# Mutating an antibody Fv against a Rhizobium DUF6894 protein

The target is a DUF6894 domain-containing protein from an unclassified Rhizobium, possibly just one domain of it: MQTLFLHLRKGDVIVRDAEGQDFETILAAKDAAAGSLREISAEQLIANQRLLIDSIEIRDAQDRLLATVNTDETILPLLPWRLQKA

The starting binder is an antibody Fv: VH: EVKLVESGGGLVQPGGSLRLACATSGFNFKYSKLSWVRQPPGKALEWLGFIRQKTKSETTEYSASVKGRFTISRDNSQSSLYLQMNTLRAEDSATYYCAREFAFGEYYFKYWGQGTLVTVSA VL: DIVMTQSPSSLAVSAGEKVTMNCKSSQSLYSSKLEKNLLAWYQQKPGQSPKLLIYWASTRSSGVPDRFTGSGSGTDFALTISSVQAEDLAVYYCKQEYSLYTFGGGTKLEIK

A model of the two together, with the target as the first chain:
Amino acid sequence: MQTLFLHLRKGDVIVRDAEGQDFETILAAKDAAAGSLREISAEQLIANQRLLIDSIEIRDAQDRLLATVNTDETILPLLPWRLQKA
Amino acid sequence: EVKLVESGGGLVQPGGSLRLACATSGFNFKYSKLSWVRQPPGKALEWLGFIRQKTKSETTEYSASVKGRFTISRDNSQSSLYLQMNTLRAEDSATYYCAREFAFGEYYFKYWGQGTLVTVSA
Amino acid sequence: DIVMTQSPSSLAVSAGEKVTMNCKSSQSLYSSKLEKNLLAWYQQKPGQSPKLLIYWASTRSSGVPDRFTGSGSGTDFALTISSVQAEDLAVYYCKQEYSLYTFGGGTKLEIK
């Protein structure tokens, strides 16, 4: 178990995860981040809005970047293959 | 689609107990922090407590008004939230809502249930 | 405990008018960690569950019309509706998110 911080990146702005989350592995943290990005994306699509979150940055307590989960890479595989190539 | 549906409300005598449930679907329940909020008829909203997500060991916090009498629990396998209410009083009569917070990065109760009515009277 | 005070308790205006309602906290809601004021606004129409309008004092939730604007910082916050519509008939609540959660007492908006 380690505490990891899942910060949202919107262009040049970082929305920080103040409390953090406890994960057994970085892979588990990446899966949780991907789930959140899918949910945020669905909410924005329902509202007929642009997808504004670029990624989730996974950092440790010393603010070291351990992984980045990109919104486009998370959403793209859920689309028809023709749209994935555009 | 995100859904939260409260149930278990009804008429109960003072000093009694009641257990409310909030059935959920359409989101990753185990990574969500969830709250109970009540509203007496014609009165303001009152936050009662929350239960944290699995990644924060599902710890709970309560408002002073219900601490020691109410207990929040969750069943992640059933995507369900519960409120155990003991030693009920007339002032606990209210509509009870469950509400979902995002797990990280955004602070808001965007998704609410329809509420379930609890009436405490002799 | 953080005390949230809303004013006025009720008001009535004609459609198309601008309204401002206020929310005051007993202590600052500014989080240096998040660099945000941890204050949200909710709308509750008659017979309905509350709906999120504004979070972080000034950020509109998805799908909320532009006529709703949140402002303020520290201890003093406001919700402004630039041109009130008939469907805006509701009670409006602020909620602090700095130390656990506390709702204000609400402001009832009526349309003449």

The site combines a helical face (A32, S36, E39, I40, E43), neighboring strands (L6, L8, K10, Q21 to F23, I56) and loop residues such as A18 and E19. Binder residues are labeled HC or LC for heavy or light chain and numbered sequentially along each chain; unlabeled residues belong to the target.

Every structure and outcome here comes from a prediction model, and nothing was measured. Each round is compared with the reference, the best design up to that point.

## Round 1: HC T55S/HC Y111W/LC S62T

HC T55, in CDR-H2, hydrogen bonds to Q21, pairs its backbone with D22 and packs along Q21 to F23. HC Y111 hydrogen bonds to E43, while LC S62 only grazes the target.

The variant is a poorer predicted binder, with no reliable pose to inspect. Losing threonine's methyl or tyrosine's hydroxyl could matter, but the effects cannot be separated.

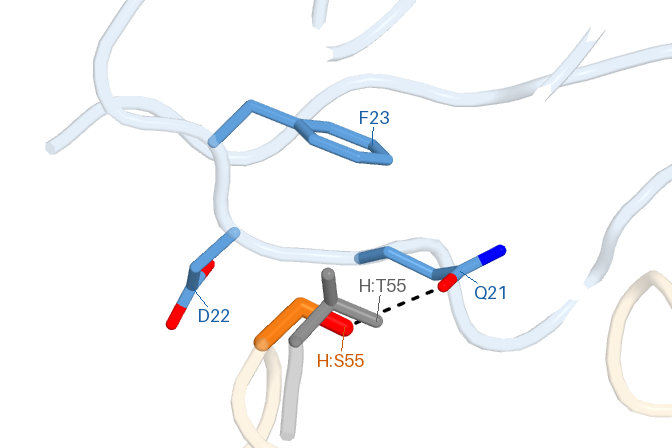
HC T55S beside target Q21, D22 and F23, with the old side chain in gray, the new in orange and the target in blue. These views use one predicted model apiece and draw its polar contacts as dashes; the text counts only contacts that most of the models share.

## Round 2: HC F27M/HC T55H/HC Y111L

HC F27 brushes E39, and the other two mutations again replace the partners of Q21 and E43.

Predicted binding is much weaker, and the model cannot place the antibody with confidence. Leucine cannot hydrogen bond to E43, and histidine may fit poorly against the strand.

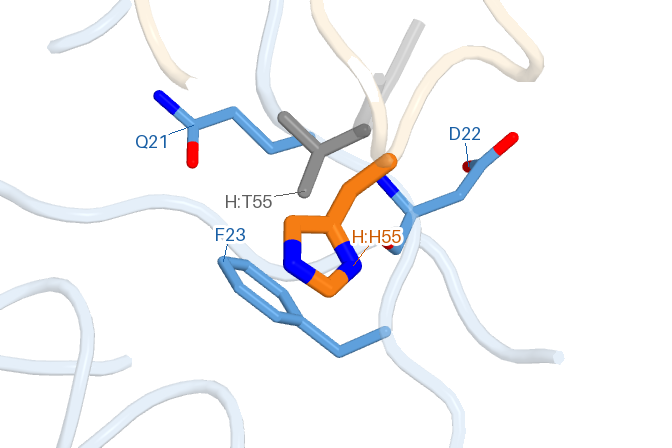
HC T55H with target Q21, D22 and F23.

## Round 3: HC T55L/HC F104L/HC Y108L

Alongside HC T55, this round changes two CDR-H3 residues. HC F104 packs against L6, Q21, A32 and S36, while HC Y108 has no lasting contact.

The result is a far poorer predicted binder with an uncertain pose. Threonine's branched shape suits strand pairing, which may explain why every replacement so far fares badly, though none was made alone.

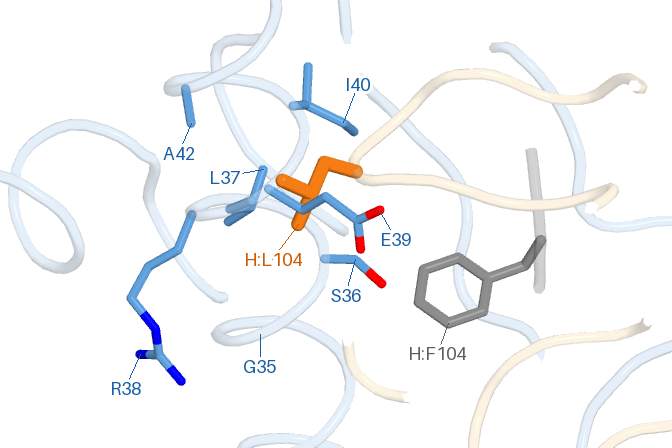
HC F104L, overlaid on the earlier design's pose, near target S36, E39 and I40.

## Round 4: HC F109W

HC F109 sits in CDR-H3 without a steady hold on the target.

Predicted binding is stronger, and this becomes the reference. The tryptophan makes no steady contact either, but HC E106 gains a salt bridge to K10 while HC K56 stops packing on E19. The larger ring may act indirectly, by adjusting the loop.

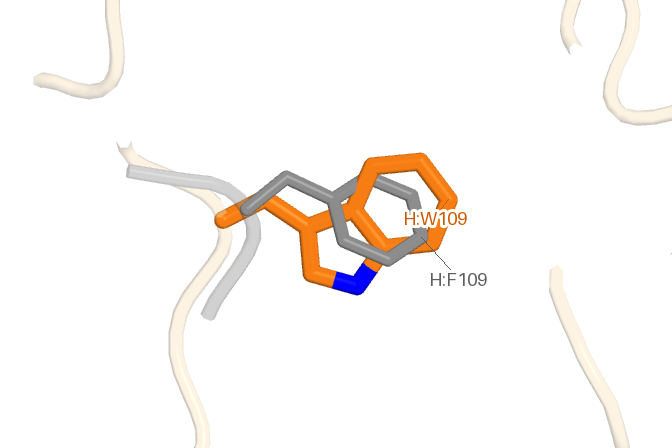
HC F109W, with no target residue near enough to draw.

## Round 5: HC K30E

HC K30, in CDR-H1, also lacks a consistent target partner.

Reversing its charge gives a better predicted binder, so HC K30E joins HC F109W in the reference. The glutamate stays out of contact, and a hydrogen bond from the HC A103 backbone to Q21, also seen in the starting design, returns. The contacts do not explain how the mutation helps.

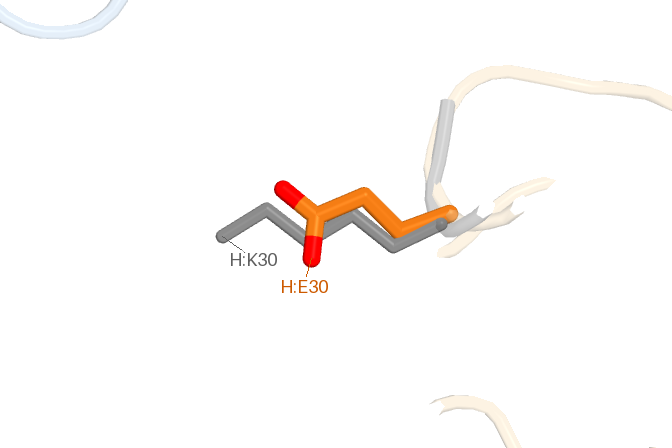
HC K30E, with no target residue close enough to show.

## Round 6: HC Y31W/HC R52K/HC R100Y

HC Y31 rests on A32. HC R52 and HC R100 form salt bridges with E19 and E39, respectively.

Predicted binding is far weaker, and no dependable pose emerges. Tyrosine cannot replace the positive charge facing E39, a plausible cost, although the other two mutations may contribute.

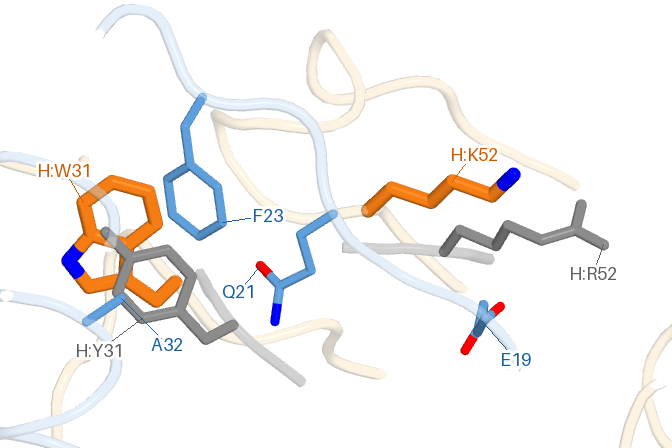
HC Y31W/HC R52K near target E19, Q21, F23 and A32.

## Round 7: HC F104T

This round changes only HC F104, whose ring lies between strand and helix against L6, Q21, A32 and S36.

The mutant is a much poorer predicted binder. Threonine still touches L6 and S36 and hydrogen bonds to the latter, but no longer reaches Q21 or A32. HC Q53 and HC A103 also lose their bonds to Q21. A small polar residue probably leaves this partly hydrophobic pocket underfilled.

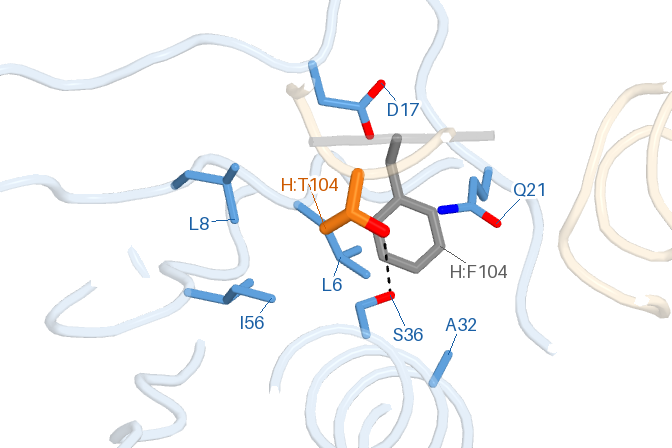
HC F104T among target L6, Q21, A32 and S36.

## Round 8: HC N28D/HC F104M/LC L34K

HC N28 skims the helix at G35, S36 and E39. HC F104 occupies its pocket, and LC L34 packs on R16 and A18.

Together they make predicted binding much weaker and leave the pose unresolved. Aspartate near E39 and lysine near R16 could each cause repulsion, so methionine cannot be judged from this round.

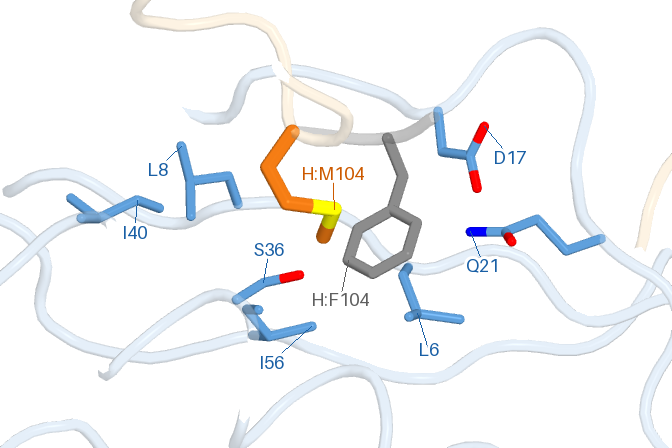
HC F104M with target L6, L8, S36 and I56.

## Round 9: LC L34N

Here LC L34, the CDR-L1 residue against R16 and A18, changes alone.

Predicted binding is about the same, and the reference stays. Asparagine makes only glancing contact with those residues, suggesting that the leucine's packing contributes little.

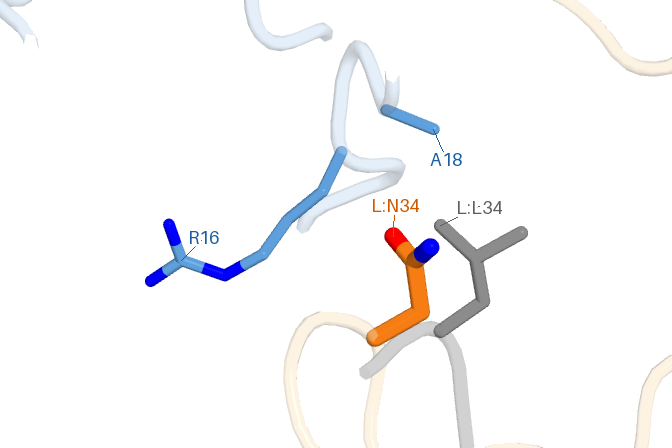
LC L34N next to target R16 and A18.

## Round 10: HC F27K

HC F27 lies in CDR-H1, just within reach of E39.

Lysine here makes a far poorer predicted binder. It forms no salt bridge with E39, and contacts shuffle elsewhere: HC K33 pairs with E19, HC N28 meets G35, and HC Y107 replaces HC F102 on I40. An aromatic residue here often supports CDR-H1 from within, so the cost may be structural.

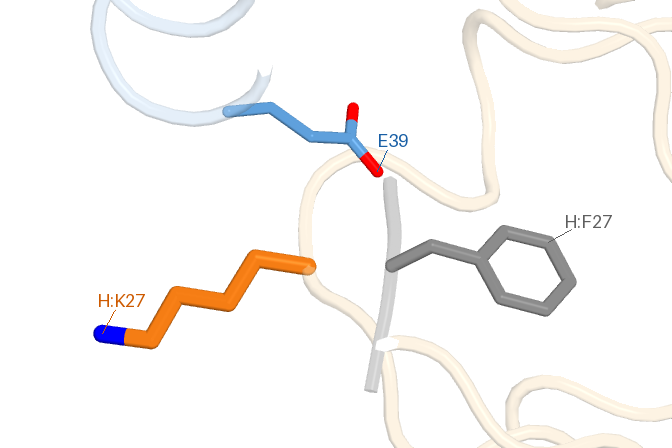
HC F27K near target E39.

## Round 11: HC F104N/HC E106D/LC W56M

Besides the pocket residue HC F104, this changes HC E106, which packs on L8 and forms a salt bridge with K10, and LC W56, which rests on V15.

Predicted binding ends up much weaker. Asparagine packs on L6 and bonds to its backbone but loses the other pocket contacts. The shorter aspartate loses L8 and K10, while methionine keeps V15. Both HC mutations are plausible causes.

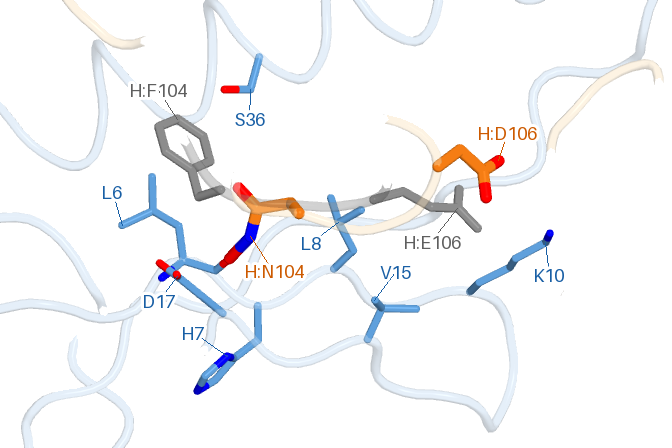
HC F104N/HC E106D with target L6, L8, K10 and S36.

## Round 12: HC Y31N/HC Y111P/LC K33E

HC Y31 packs on A32, HC Y111 packs and hydrogen bonds with E43, and LC K33 bonds to the A18 backbone.

This combination is a much poorer predicted binder. All three contacts fade or vanish, and new ones, including HC W109 on E43, apparently fail to compensate. Proline may also distort the base of CDR-H3.

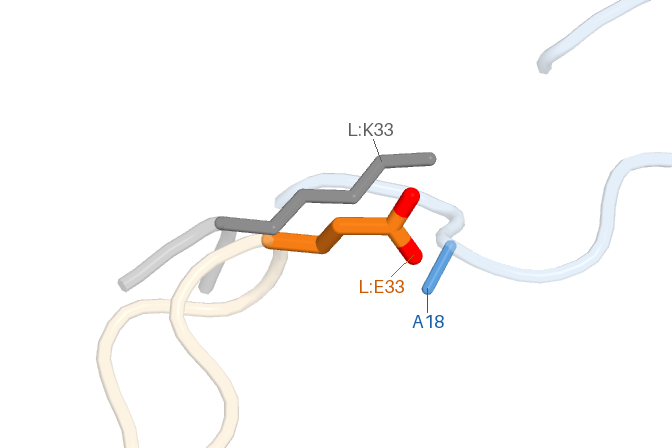
LC K33E beside target A18.

## Round 13: HC F102Q

HC F102 lies along the helix, against S36, E39 and I40.

Predicted binding is essentially unchanged, so the reference is kept. Yet glutamine has no steady contact, and the bridge from HC E106 to K10 disappears too. The contacts do not account for this tolerance.

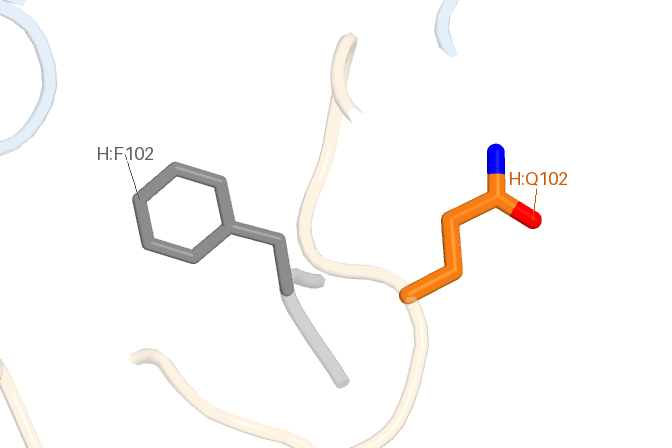
HC F102Q, with the old binder overlaid on the new pose and no target residue near enough to draw.

## Round 14: LC S62T

LC S62 sits at the rim of the interface, brushing Q49.

The variant is neither a better nor a poorer predicted binder, and it is not carried forward. Threonine grazes A47 and Q49, and HC E106 moves near the like-charged E43. The rim seems to have room for a methyl, which makes this mutation an unlikely culprit in round 1.

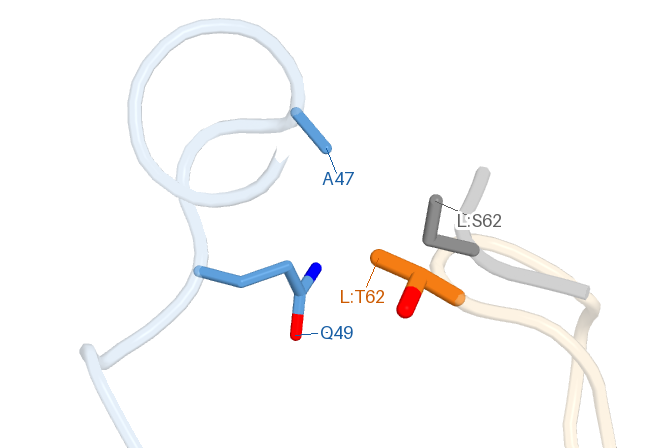
LC S62T near target A47 and Q49.

## Round 15: HC Y31H/HC F104M/HC K110E

HC Y31 packs on A32, HC F104 fills the pocket between strand and helix, and HC K110 now only brushes E43.

Predicted binding is stronger, and all three mutations enter the reference. The pose shifts: methionine packs on L6, L8, S36 and I56, histidine only grazes A32, and glutamate has no steady partner. HC K56 takes over the E19 salt bridge from HC R52, HC Y107 gains L8, and HC Q53 and HC A103 release Q21.

A flexible hydrophobic chain may reach further into the pocket. However, HC F104M also appeared in round 8 with the opposite result, and no variant isolates it.

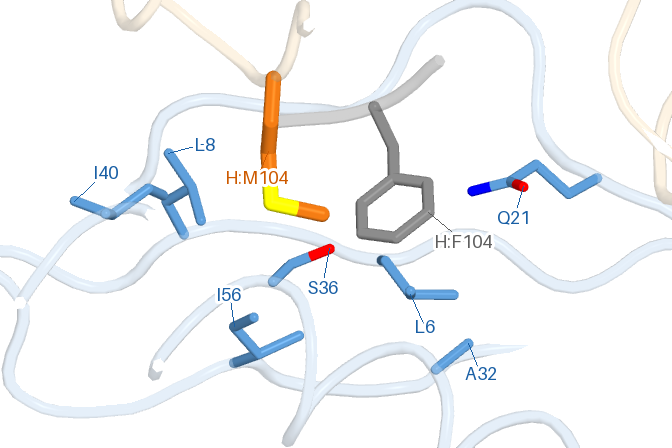
HC F104M among target L6, L8, S36 and I56.

## Round 16: HC F102D/HC Y107A/LC S62T

HC F102 lies on S36, E39 and I40, and HC Y107 now covers L8, I40 and I53. LC S62 remains peripheral.

The outcome is a far poorer predicted binder in a different pose, where none of the new residues holds a steady contact. Since glutamine at HC 102 and LC S62T were each tolerated earlier, the likelier causes are the lost tyrosine ring or a negative charge near E39.

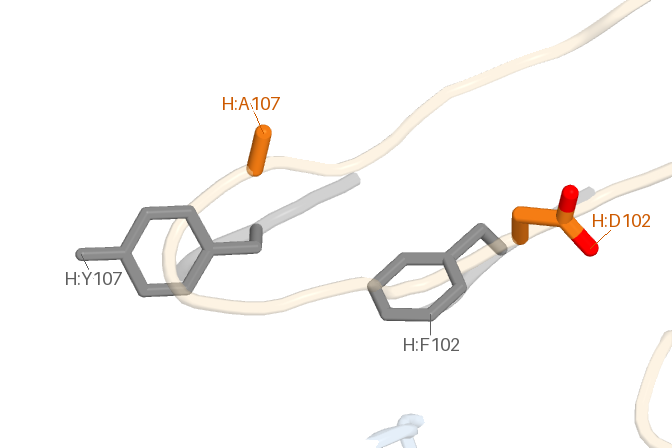
HC Y107A/HC F102D, with the old binder overlaid on the new pose and no target residue close enough to show.

## Round 17: HC Y107W

This time HC Y107, on the hydrophobic patch of L8, I40 and I53, changes alone.

Predicted binding is much weaker. Tryptophan keeps those contacts and adds K10 and L52, so lost packing is not the explanation. The bulkier ring may strain the fit, or the tyrosine hydroxyl may matter.

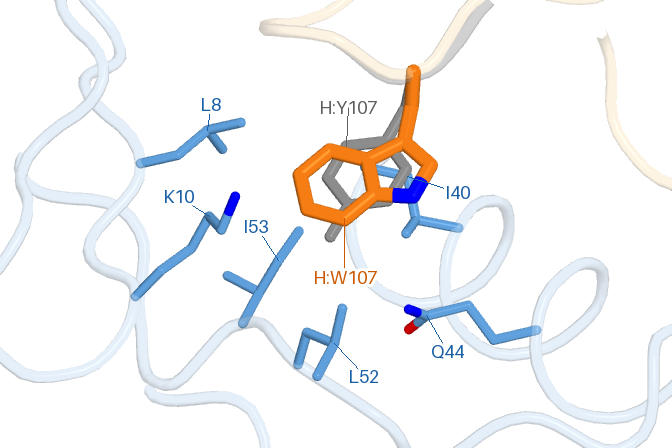
HC Y107W with target L8, K10, I40, L52 and I53.

## The final design

The best design comes from round 15 and carries HC K30E/F109W/Y31H/F104M/K110E: VH: EVKLVESGGGLVQPGGSLRLACATSGFNFEHSKLSWVRQPPGKALEWLGFIRQKTKSETTEYSASVKGRFTISRDNSQSSLYLQMNTLRAEDSATYYCAREFAMGEYYWEYWGQGTLVTVSA VL: DIVMTQSPSSLAVSAGEKVTMNCKSSQSLYSSKLEKNLLAWYQQKPGQSPKLLIYWASTRSSGVPDRFTGSGSGTDFALTISSVQAEDLAVYYCKQEYSLYTFGGGTKLEIK

It is a far better predicted binder than the start, though the modelled interface is only moderately confident.

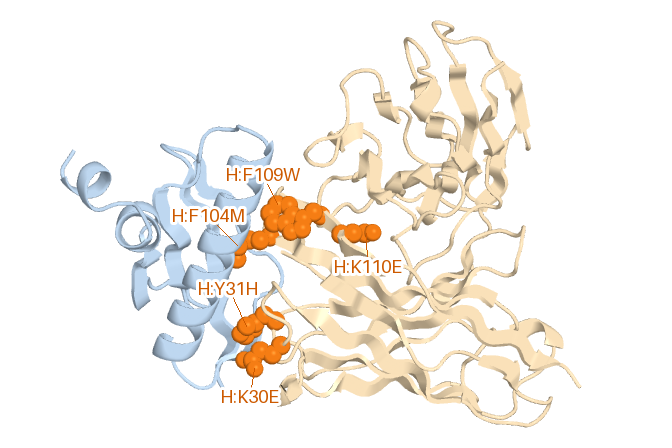
The final complex, with the target in pale blue, the binder in pale orange and the mutated side chains as orange spheres.

## What this target wants

The predictions favor a hydrophobic CDR-H3 between the strands and the helix. HC 104 suits a sizeable nonpolar side chain, phenylalanine or, in the final combination, methionine against L6, L8 and I56. HC 107 prefers tyrosine over L8, I40 and I53. Tryptophan helps at HC 109 and ends up against E39, I40 and E43.

Polar contacts surround this core. HC T55 pairs with the Q21 to F23 strand, and HC Y111 hydrogen bonds to E43. Positive residues face the glutamates, with HC R100 on E39 and both HC K56 and LC K33 on E19, while HC E106 meets K10. Support for keeping these comes from the modelled contacts and from rounds with several mutations.

The predictions argue against small polar residues at HC 104, tryptophan at HC 107, lysine at HC 27 and, less certainly, acidic residues near E39. LC 34, LC 62 and even HC 102 tolerate the neutral polar replacements tried alone, so the extent of a residue's contacts is an unreliable guide to its predicted value.